Client: The target is ribosomal silencing factor RsfS from Helicobacter: MQENRQEAIEVICQIIEDKKGEDIEIFNLKDTDYFVDFVVIATALIDRHAMALLEELKKQLKAKGESFFHIDEENPDWIVIDLGDIIVHLFTENQRKKFNLEEFLQKLLQEKERKDKNV

The starting minibinder is: SEEEEELEIRIRSKRRFKSYLKEDLRLYVEFINELKEEVEEEGEDSEEELEELEELEREFVEPIEGMIERAEEELERVERRLRRRQ

This is the structural model for those sequences.
């Protein structure tokens, strides 16, 4: 449900903020051809901080009934968390700047907006 | 059974996550290719920019392929466990 997922995103952002994660961005991709509805991107200071953010997300979100479908934490400079319709990316700053997923996702959104205006 | 049902959910989840990564890889490579085309349209002084985009592509592909491989390994383990129960 849309309202339930907005609440989950707010909880995710609050957890990250409380644990000193930075530069949180949320992408609503429901109106695009992207395969998940929401992407959350946040910055951790160092590898150990990224792992601490992940552990707190797991602890609090599981307590609220969220299911973790997959977590890739092999390389803590880029952790990917699959909550089903929401994907959370935790990056260290250097990895976030390098891949610039924000620009990639923003381009997907801009292409959708252009198509909607031209139709 | 409850255990079989749980394993089936895990299999579907791992397949979906793997599909997510593959699609994200495809879309990102397309995004990089579009940037390369824009750089090529700018002319001959573009060689360094093209090499930087190719390096970025390789640097993105490697970790994503690693994630796909790890998801596949987990999927295979869960599938074997389910087969033993059947």
């Amino acid at each position: 449900m849309q309202e339930n997922r907005q609440e989950a995103i707010e909880v995710i952002c609050q957890i990250i903020e409380d644990k000193k994660g930075e530069d949180i961005e949320i992408f609503n991709l429901k109106d695009t051809d992207y395969f998940v509805d929401f992407v959350v991107i946040a910055t951790a200071l160092i590898d150990r901080h990224a792992m601490a953010l992940l552990e707190e997300l797991k602890k609090q979100l599981k307590a609220k009934g969220e299911s973790f479908f997959h977590i890739d934490e092999e390389n803590p400079d880029w952790i990917v968390i699959d909550l089903g319709d929401i994907i959370v990316h935790l990056f260290t700053e250097n990895q976030r700047k390098k891949f610039n997923l924000e620009e990639f996702l923003q381009k997907l959104l801009q292409e959708k907006e252009r198509k909607d205006k031209n139709v | 059974s409850e255990e079989e049902e749980e394993l089936e959910i895990r299999i579907r989840s791992k397949r979906r996550f793997k599909s997510y990564l593959k699609e994200d890889l495809r879309l990102y490579v397309e995004f990089i290719n579009e940037l390369k085309e824009e750089v090529e349209e700018e002319g001959e002084d573009s060689e360094e920019e093209l090499e930087e985009l190719e390096e970025l592509e390789r640097e993105f592909v490697e970790p994503i392929e690693g994630m796909i491989e790890r998801a596949e390994e987990e999927l295979e383990r869960v599938e074997r466990r389910l087969r033993r129960r059947q």

All structures and binding outcomes here are computed, not measured.

After M to F at position 67, how does the binder compare with the starting baseline?

Consultant: It is predicted to bind far worse. M67, on the binder's second helix, rests against target D72, W78 and V80, and the mutant has no reliable pose. A rigid ring may fit poorly where flexible methionine can adapt.

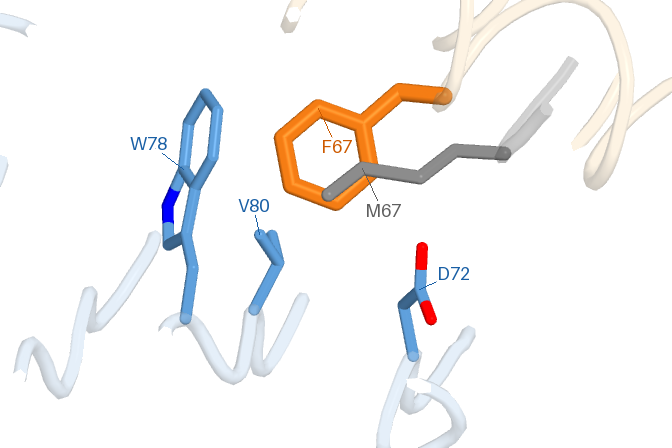
M to F at position 67, with the old side chain gray, the new one orange, and target D72, W78 and V80 blue. Throughout, dashed lines are the polar contacts of just the one model drawn; the description keeps to bonds found in a majority of the models.

Client: How does F to E at position 60, with M to F at position 67, change binding?

Consultant: It sharply erodes predicted binding. Binder F60, also on the second helix, sits among target W78, F99 and L101, and no convincing complex emerges for the mutant. Glutamate probably suits that oily patch poorly, but the swap at 67 is already damaging alone.

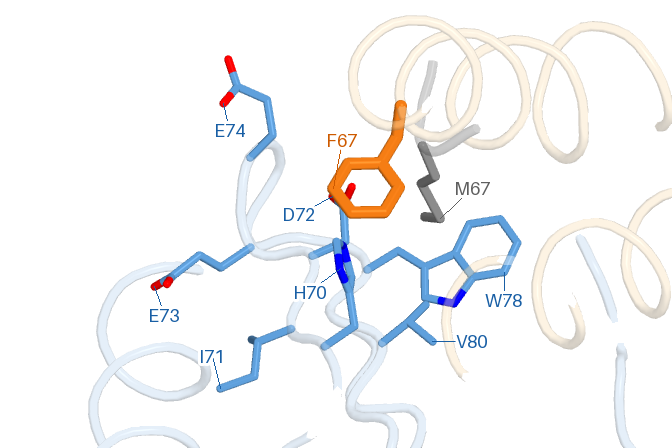
M to F at position 67, overlaid on the baseline pose near target D72, W78 and V80.

Client: Is E to V at position 59, with R to Y at position 70, a gain, a loss or neutral?

Consultant: A large predicted loss. These second-helix residues form salt bridges, E59 with target K98 and R70 with target D72. The mutant has neither charge and cannot be placed with confidence. Either swap, or both, could be responsible.

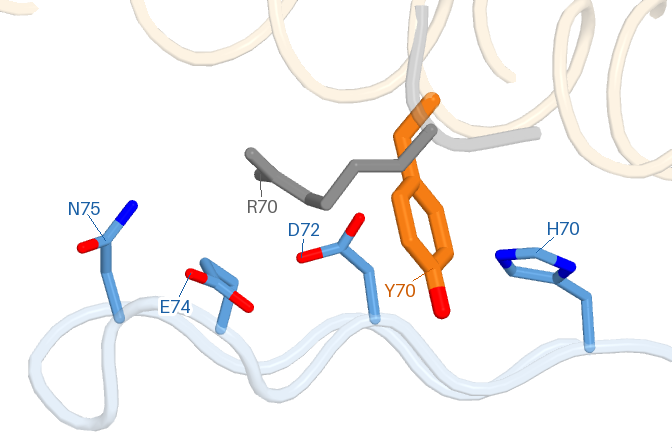
R to Y at position 70, overlaid on the baseline pose near target D72 and E74.

Client: Is M to E at position 67 tolerated without loss of affinity?

Consultant: No, much of the predicted affinity is lost, and the pose becomes uncertain. Glutamate would put a negative charge beside target D72 and give up methionine's nonpolar contact with W78 and V80, which plausibly explains it.

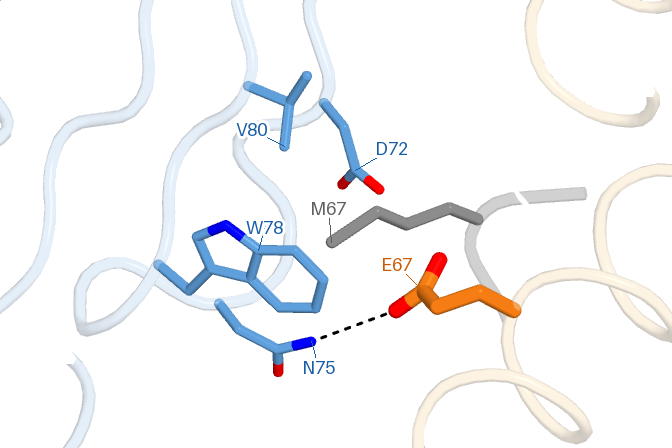
M to E at position 67, beside target D72, W78 and V80.

Client: Does Y to F at position 20, with L to F at position 56, affect binding?

Consultant: It seems to: modelled binding weakens greatly. Y20, on the binder's first helix, lies against target Y34, F35 and I87 and hydrogen-bonds to H89. L56, on the second, meets target K98 and F99. The mutant lacks a dependable pose, and the lost hydroxyl cannot be separated from the added bulk.

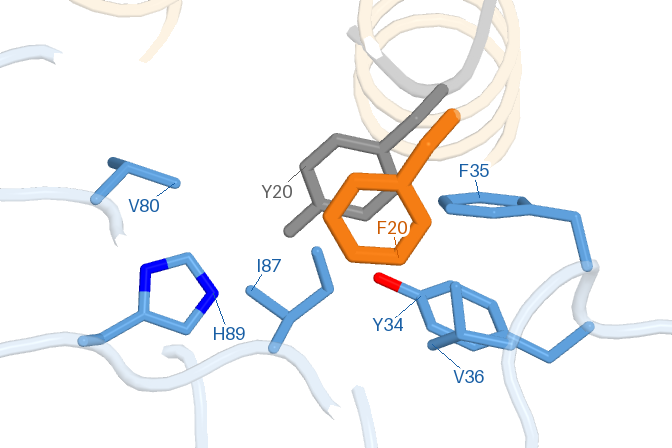
Y to F at position 20, overlaid on the baseline pose near target Y34, F35, I87 and H89.

Client: Is A to V at position 71 a neutral change?

Consultant: No, it's predicted to be beneficial, and this mutant becomes the baseline. A71, on the binder's second helix, only grazes target H70, whereas valine packs against it. The extra methyl groups probably close a small gap.

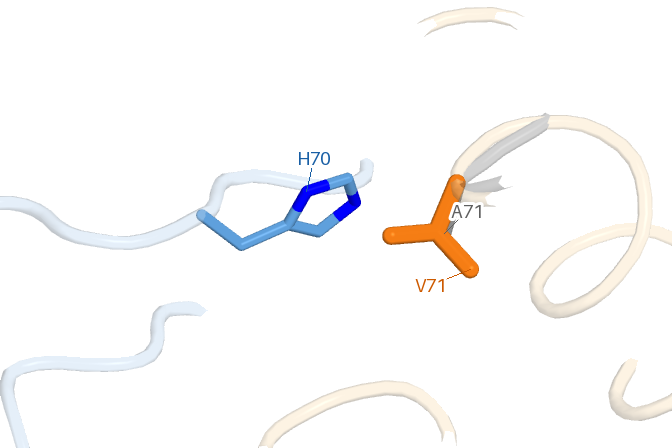
A to V at position 71, beside target H70.

Client: Following R to F at position 12 and S to G at position 13, how does the binder compare with the baseline?

Consultant: It is predicted to bind better, so both first-helix swaps join V71 in the baseline. R12 has no lasting target contact, while F12 brushes target F69. S13 packs against that same ring, while G13 only skims it and target D82. Such light contacts don't explain the gain or show which swap supplies it.

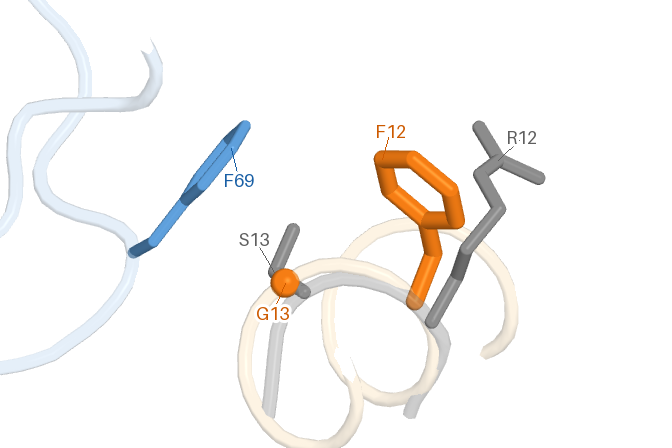
R to F at position 12 and S to G at position 13, beside target F69.

Client: What do K to L at position 14 and Y to L at position 20 do to binding?

Consultant: They severely erode computed binding, leaving no trustworthy pose. In the baseline, binder K14 hydrogen-bonds to target H70, and binder Y20 to target Y34 and H89. Leucine's side chain can make none of these bonds, though the pair doesn't reveal which position matters.

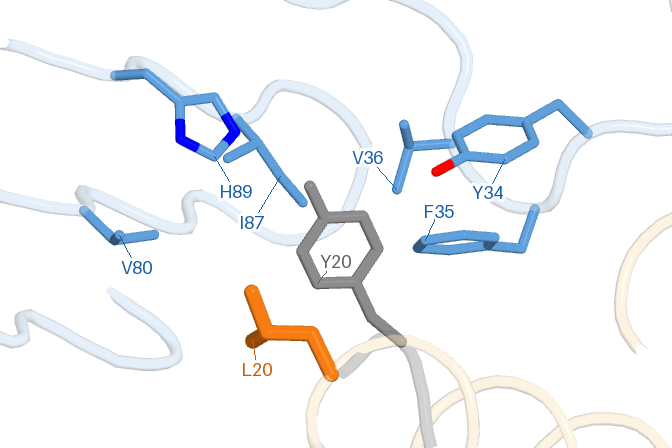
Y to L at position 20, beside target Y34, F35, I87 and H89.

Client: Would you label E to S at position 74 a gain, a loss or neutral?

Consultant: A predicted loss, and a large one. Both side chains, on the binder's second helix, make only glancing contact with target H70. Elsewhere, binder E23 loses its packing against target F35, but the contacts don't account for so big a drop.

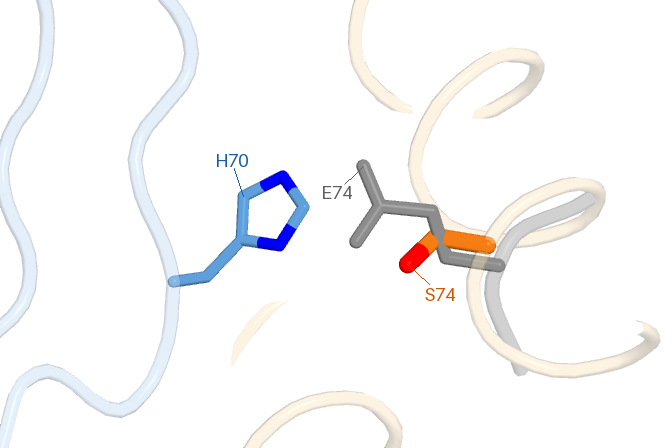
E to S at position 74 of the binder, beside target H70.

Client: Can the binder take D to I at position 24 and M to R at position 67 without losing affinity?

Consultant: No, predicted affinity falls steeply. First-helix D24 hydrogen-bonds to target Y34 and touches Y34 and F104, while I24 meets target F35 instead. R67 forms a salt bridge with target D72 and a hydrogen bond to the W78 backbone, but loses methionine's contact with V80. Other packing shifts, and the bonds from binder K14 to target H70 and binder Y20 to target Y34 disappear. The new contacts apparently don't repay the disruption.

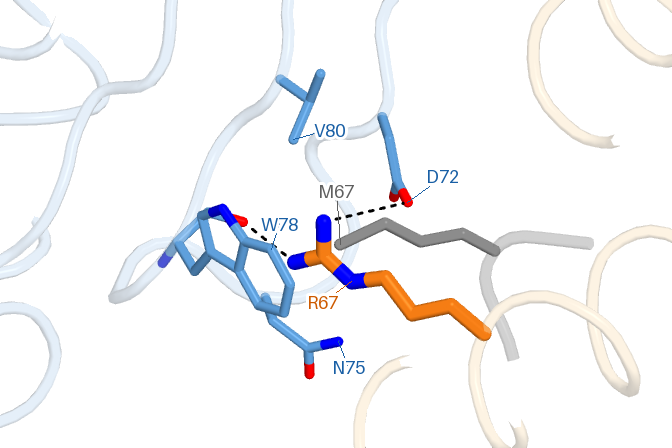
M to R at position 67, beside target D72, W78 and V80.

Client: Tell me whether F to R at position 60 affects binding.

Consultant: It seems to: predicted binding is much weaker. Arginine still touches target F99 and adds a hydrogen bond to its backbone, but gives up the ring's contact with W78. Binder Y28 also loses its hold on target F99 and L101. This suggests the patch favors a hydrophobic ring over a charged group.

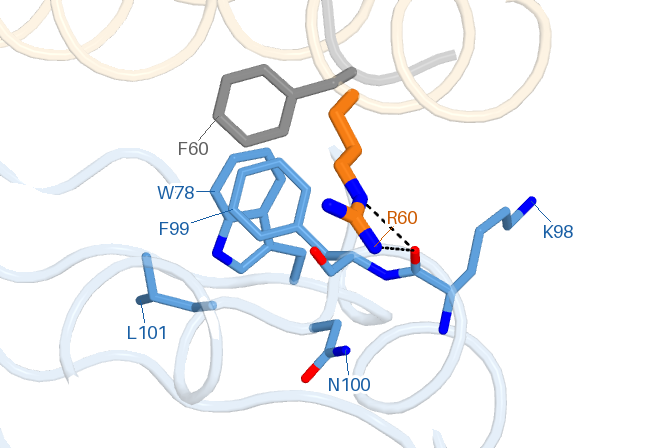
F to R at position 60, beside target W78, F99 and L101.

Client: Is E to W at position 34, with F to E at position 60, neutral for binding?

Consultant: No, it's predicted to be highly detrimental, with no settled pose. First-helix E34 pairs with target K107, although it also lies near the like-charged E111. Tryptophan cannot keep that salt bridge, and E60 lacks the ring that meets target W78 and F99. The arginine mutant makes position 60 a suspect, but neither swap is isolated here.

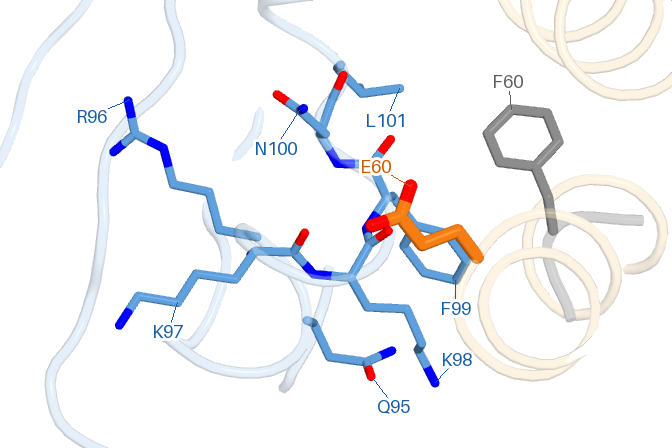
F to E at position 60, overlaid on the baseline pose near target K98, F99 and L101.

Client: With Y to G at position 20 and I to V at position 64, how does the binder compare with the baseline?

Consultant: It is predicted to bind better, and both swaps enter the baseline. G20 gives up tyrosine's hydrogen bonds and packing, scarcely reaching target F35. Second-helix V64 touches target W78, as isoleucine does. Some neighboring packing goes, but binder I9 now meets target F69, binder F17 reaches target I87, and binder R16 bonds to the backbone of target F35.

Removing bulk may let the first helix settle differently, which phenylalanine or leucine at 20 might not allow. Each of these mutants carries a second swap, though, so glycine alone cannot take the credit.

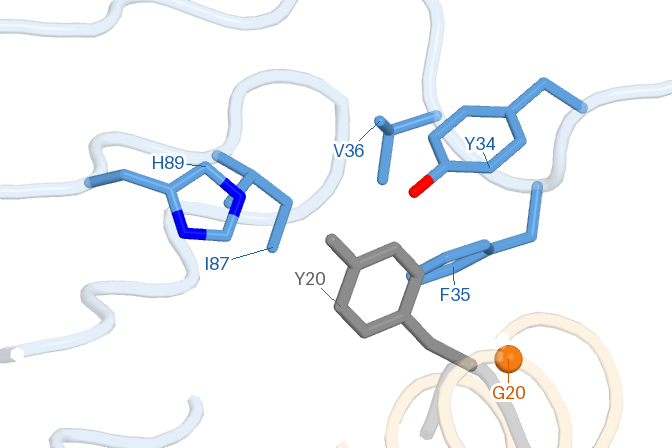
Y to G at position 20, beside target Y34, F35, I87 and H89.

Client: How do F to H at position 31 and E to R at position 40 change binding?

Consultant: They leave predicted binding about as is, and the baseline stays. On the first helix, H31 keeps phenylalanine's contacts with target E103 and K107 but not F104, while position 40 has no steady contact either way. Binder L27 loses target L108, and binder E38 its salt bridge to target K107. This edge of the interface seems fairly forgiving.

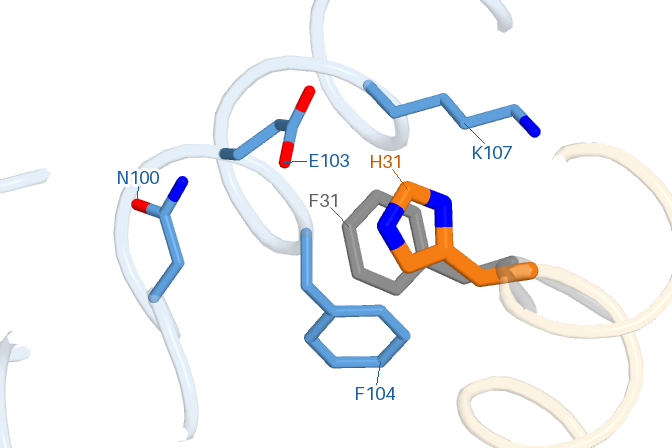
F to H at position 31, beside target E103, F104 and K107.

Client: Gain, loss or neutral for R to M at position 16?

Consultant: A large loss in modelled binding. Binder R16 hydrogen-bonds to the backbone of target F35 and G84, whereas methionine finds no stable partner. Contacts from binder I9, K14 and E38 go too, so arginine's polar tip probably helps anchor the first helix.

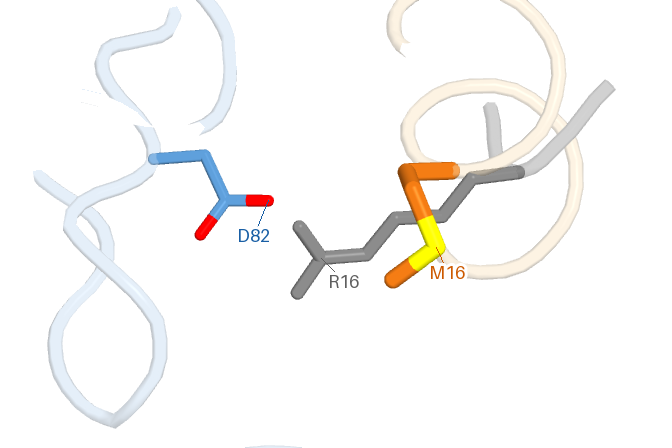
R to M at position 16 near target D82, with the old binder overlaid on the new pose.

Client: Is Y to L at position 28 tolerated with affinity intact?

Consultant: No, expected affinity drops heavily, and the mutant has no credible placement. First-helix Y28 lies against target L101 and F104 and hydrogen-bonds to the F99 backbone. Leucine is hydrophobic but lacks the ring, reach and hydroxyl that likely matter here.

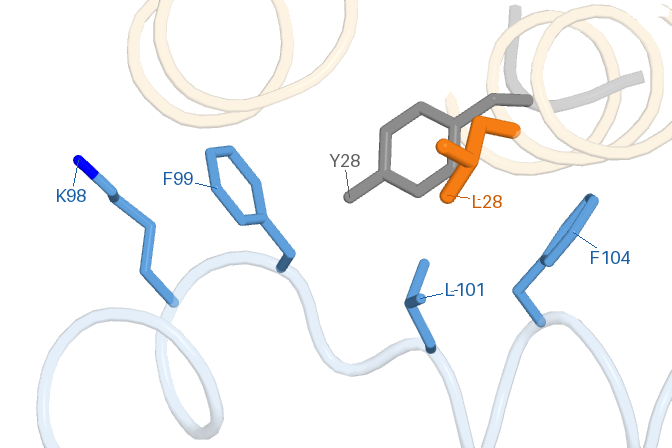
Y to L at position 28, overlaid on the baseline pose near target F99, L101 and F104.

Client: Does E to F at position 59 affect how the binder binds?

Consultant: It seems to: predicted binding weakens drastically, and the pose is unresolved. Phenylalanine cannot keep the salt bridge from binder E59 to target K98. The earlier mutant with valine here also fares badly, consistent with a need for the negative charge.

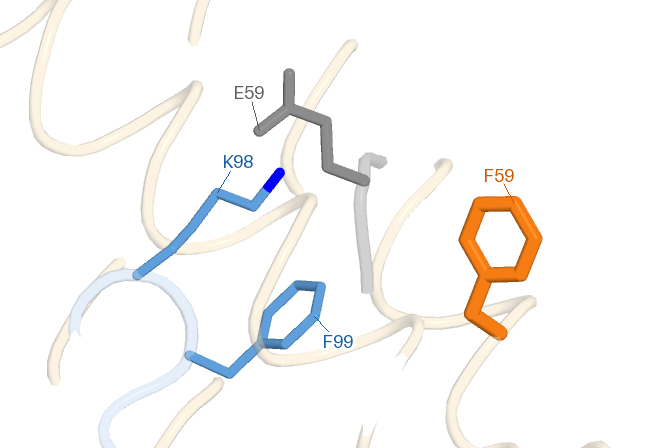
E to F at position 59, overlaid on the baseline pose near target K98 and F99.

Client: Which design is best overall?

Consultant: The current baseline, which carries F12, G13, G20, V64 and V71. It is predicted to bind far better than the start, with a confidently modelled interface: SEEEEELEIRIFGKRRFKSGLKEDLRLYVEFINELKEEVEEEGEDSEEELEELEELEREFVEPVEGMIERVEEELERVERRLRRRQ

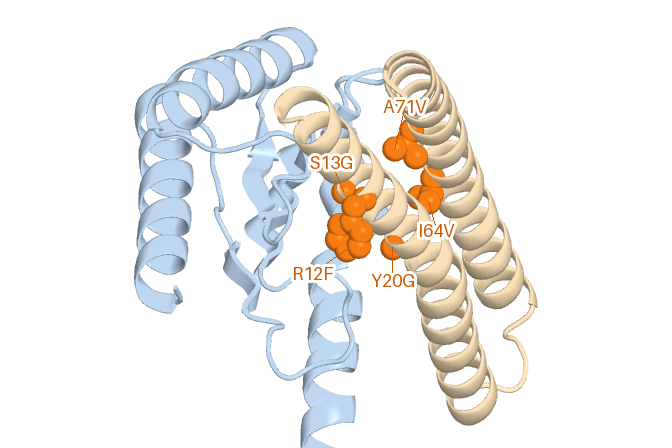
The whole final complex, with the target pale blue, the binder pale orange and the side chains that differ from the start as orange spheres.

Client: What does this target want from a binder?

Consultant: The predictions favor a hydrophobic center with well-placed polar anchors. Single swaps support a ring at binder position 60 against target W78 and F99, flexible methionine at 67 against target W78 and V80, and tyrosine at 28 for both packing and a backbone hydrogen bond. They also support arginine at 16 for the target backbone, glutamate at 59 for target K98, and valine at 71 against target H70. Binder E74 is favored too, for unclear reasons.

Binder K14, D24, L56 and R70 make contacts that look worth keeping, though their evidence comes from paired swaps, and binder F17 packs broadly but is untested. Phenylalanine at 12 with glycine at 13 is favored as a pair, as is glycine at 20 with valine at 64, while position 31 appears to have some latitude.

The predictions disfavor charge at 60, glutamate or a bulky ring at 67, and nonpolar replacements at 16, 28 or 59 that give up a hydrogen bond or salt bridge.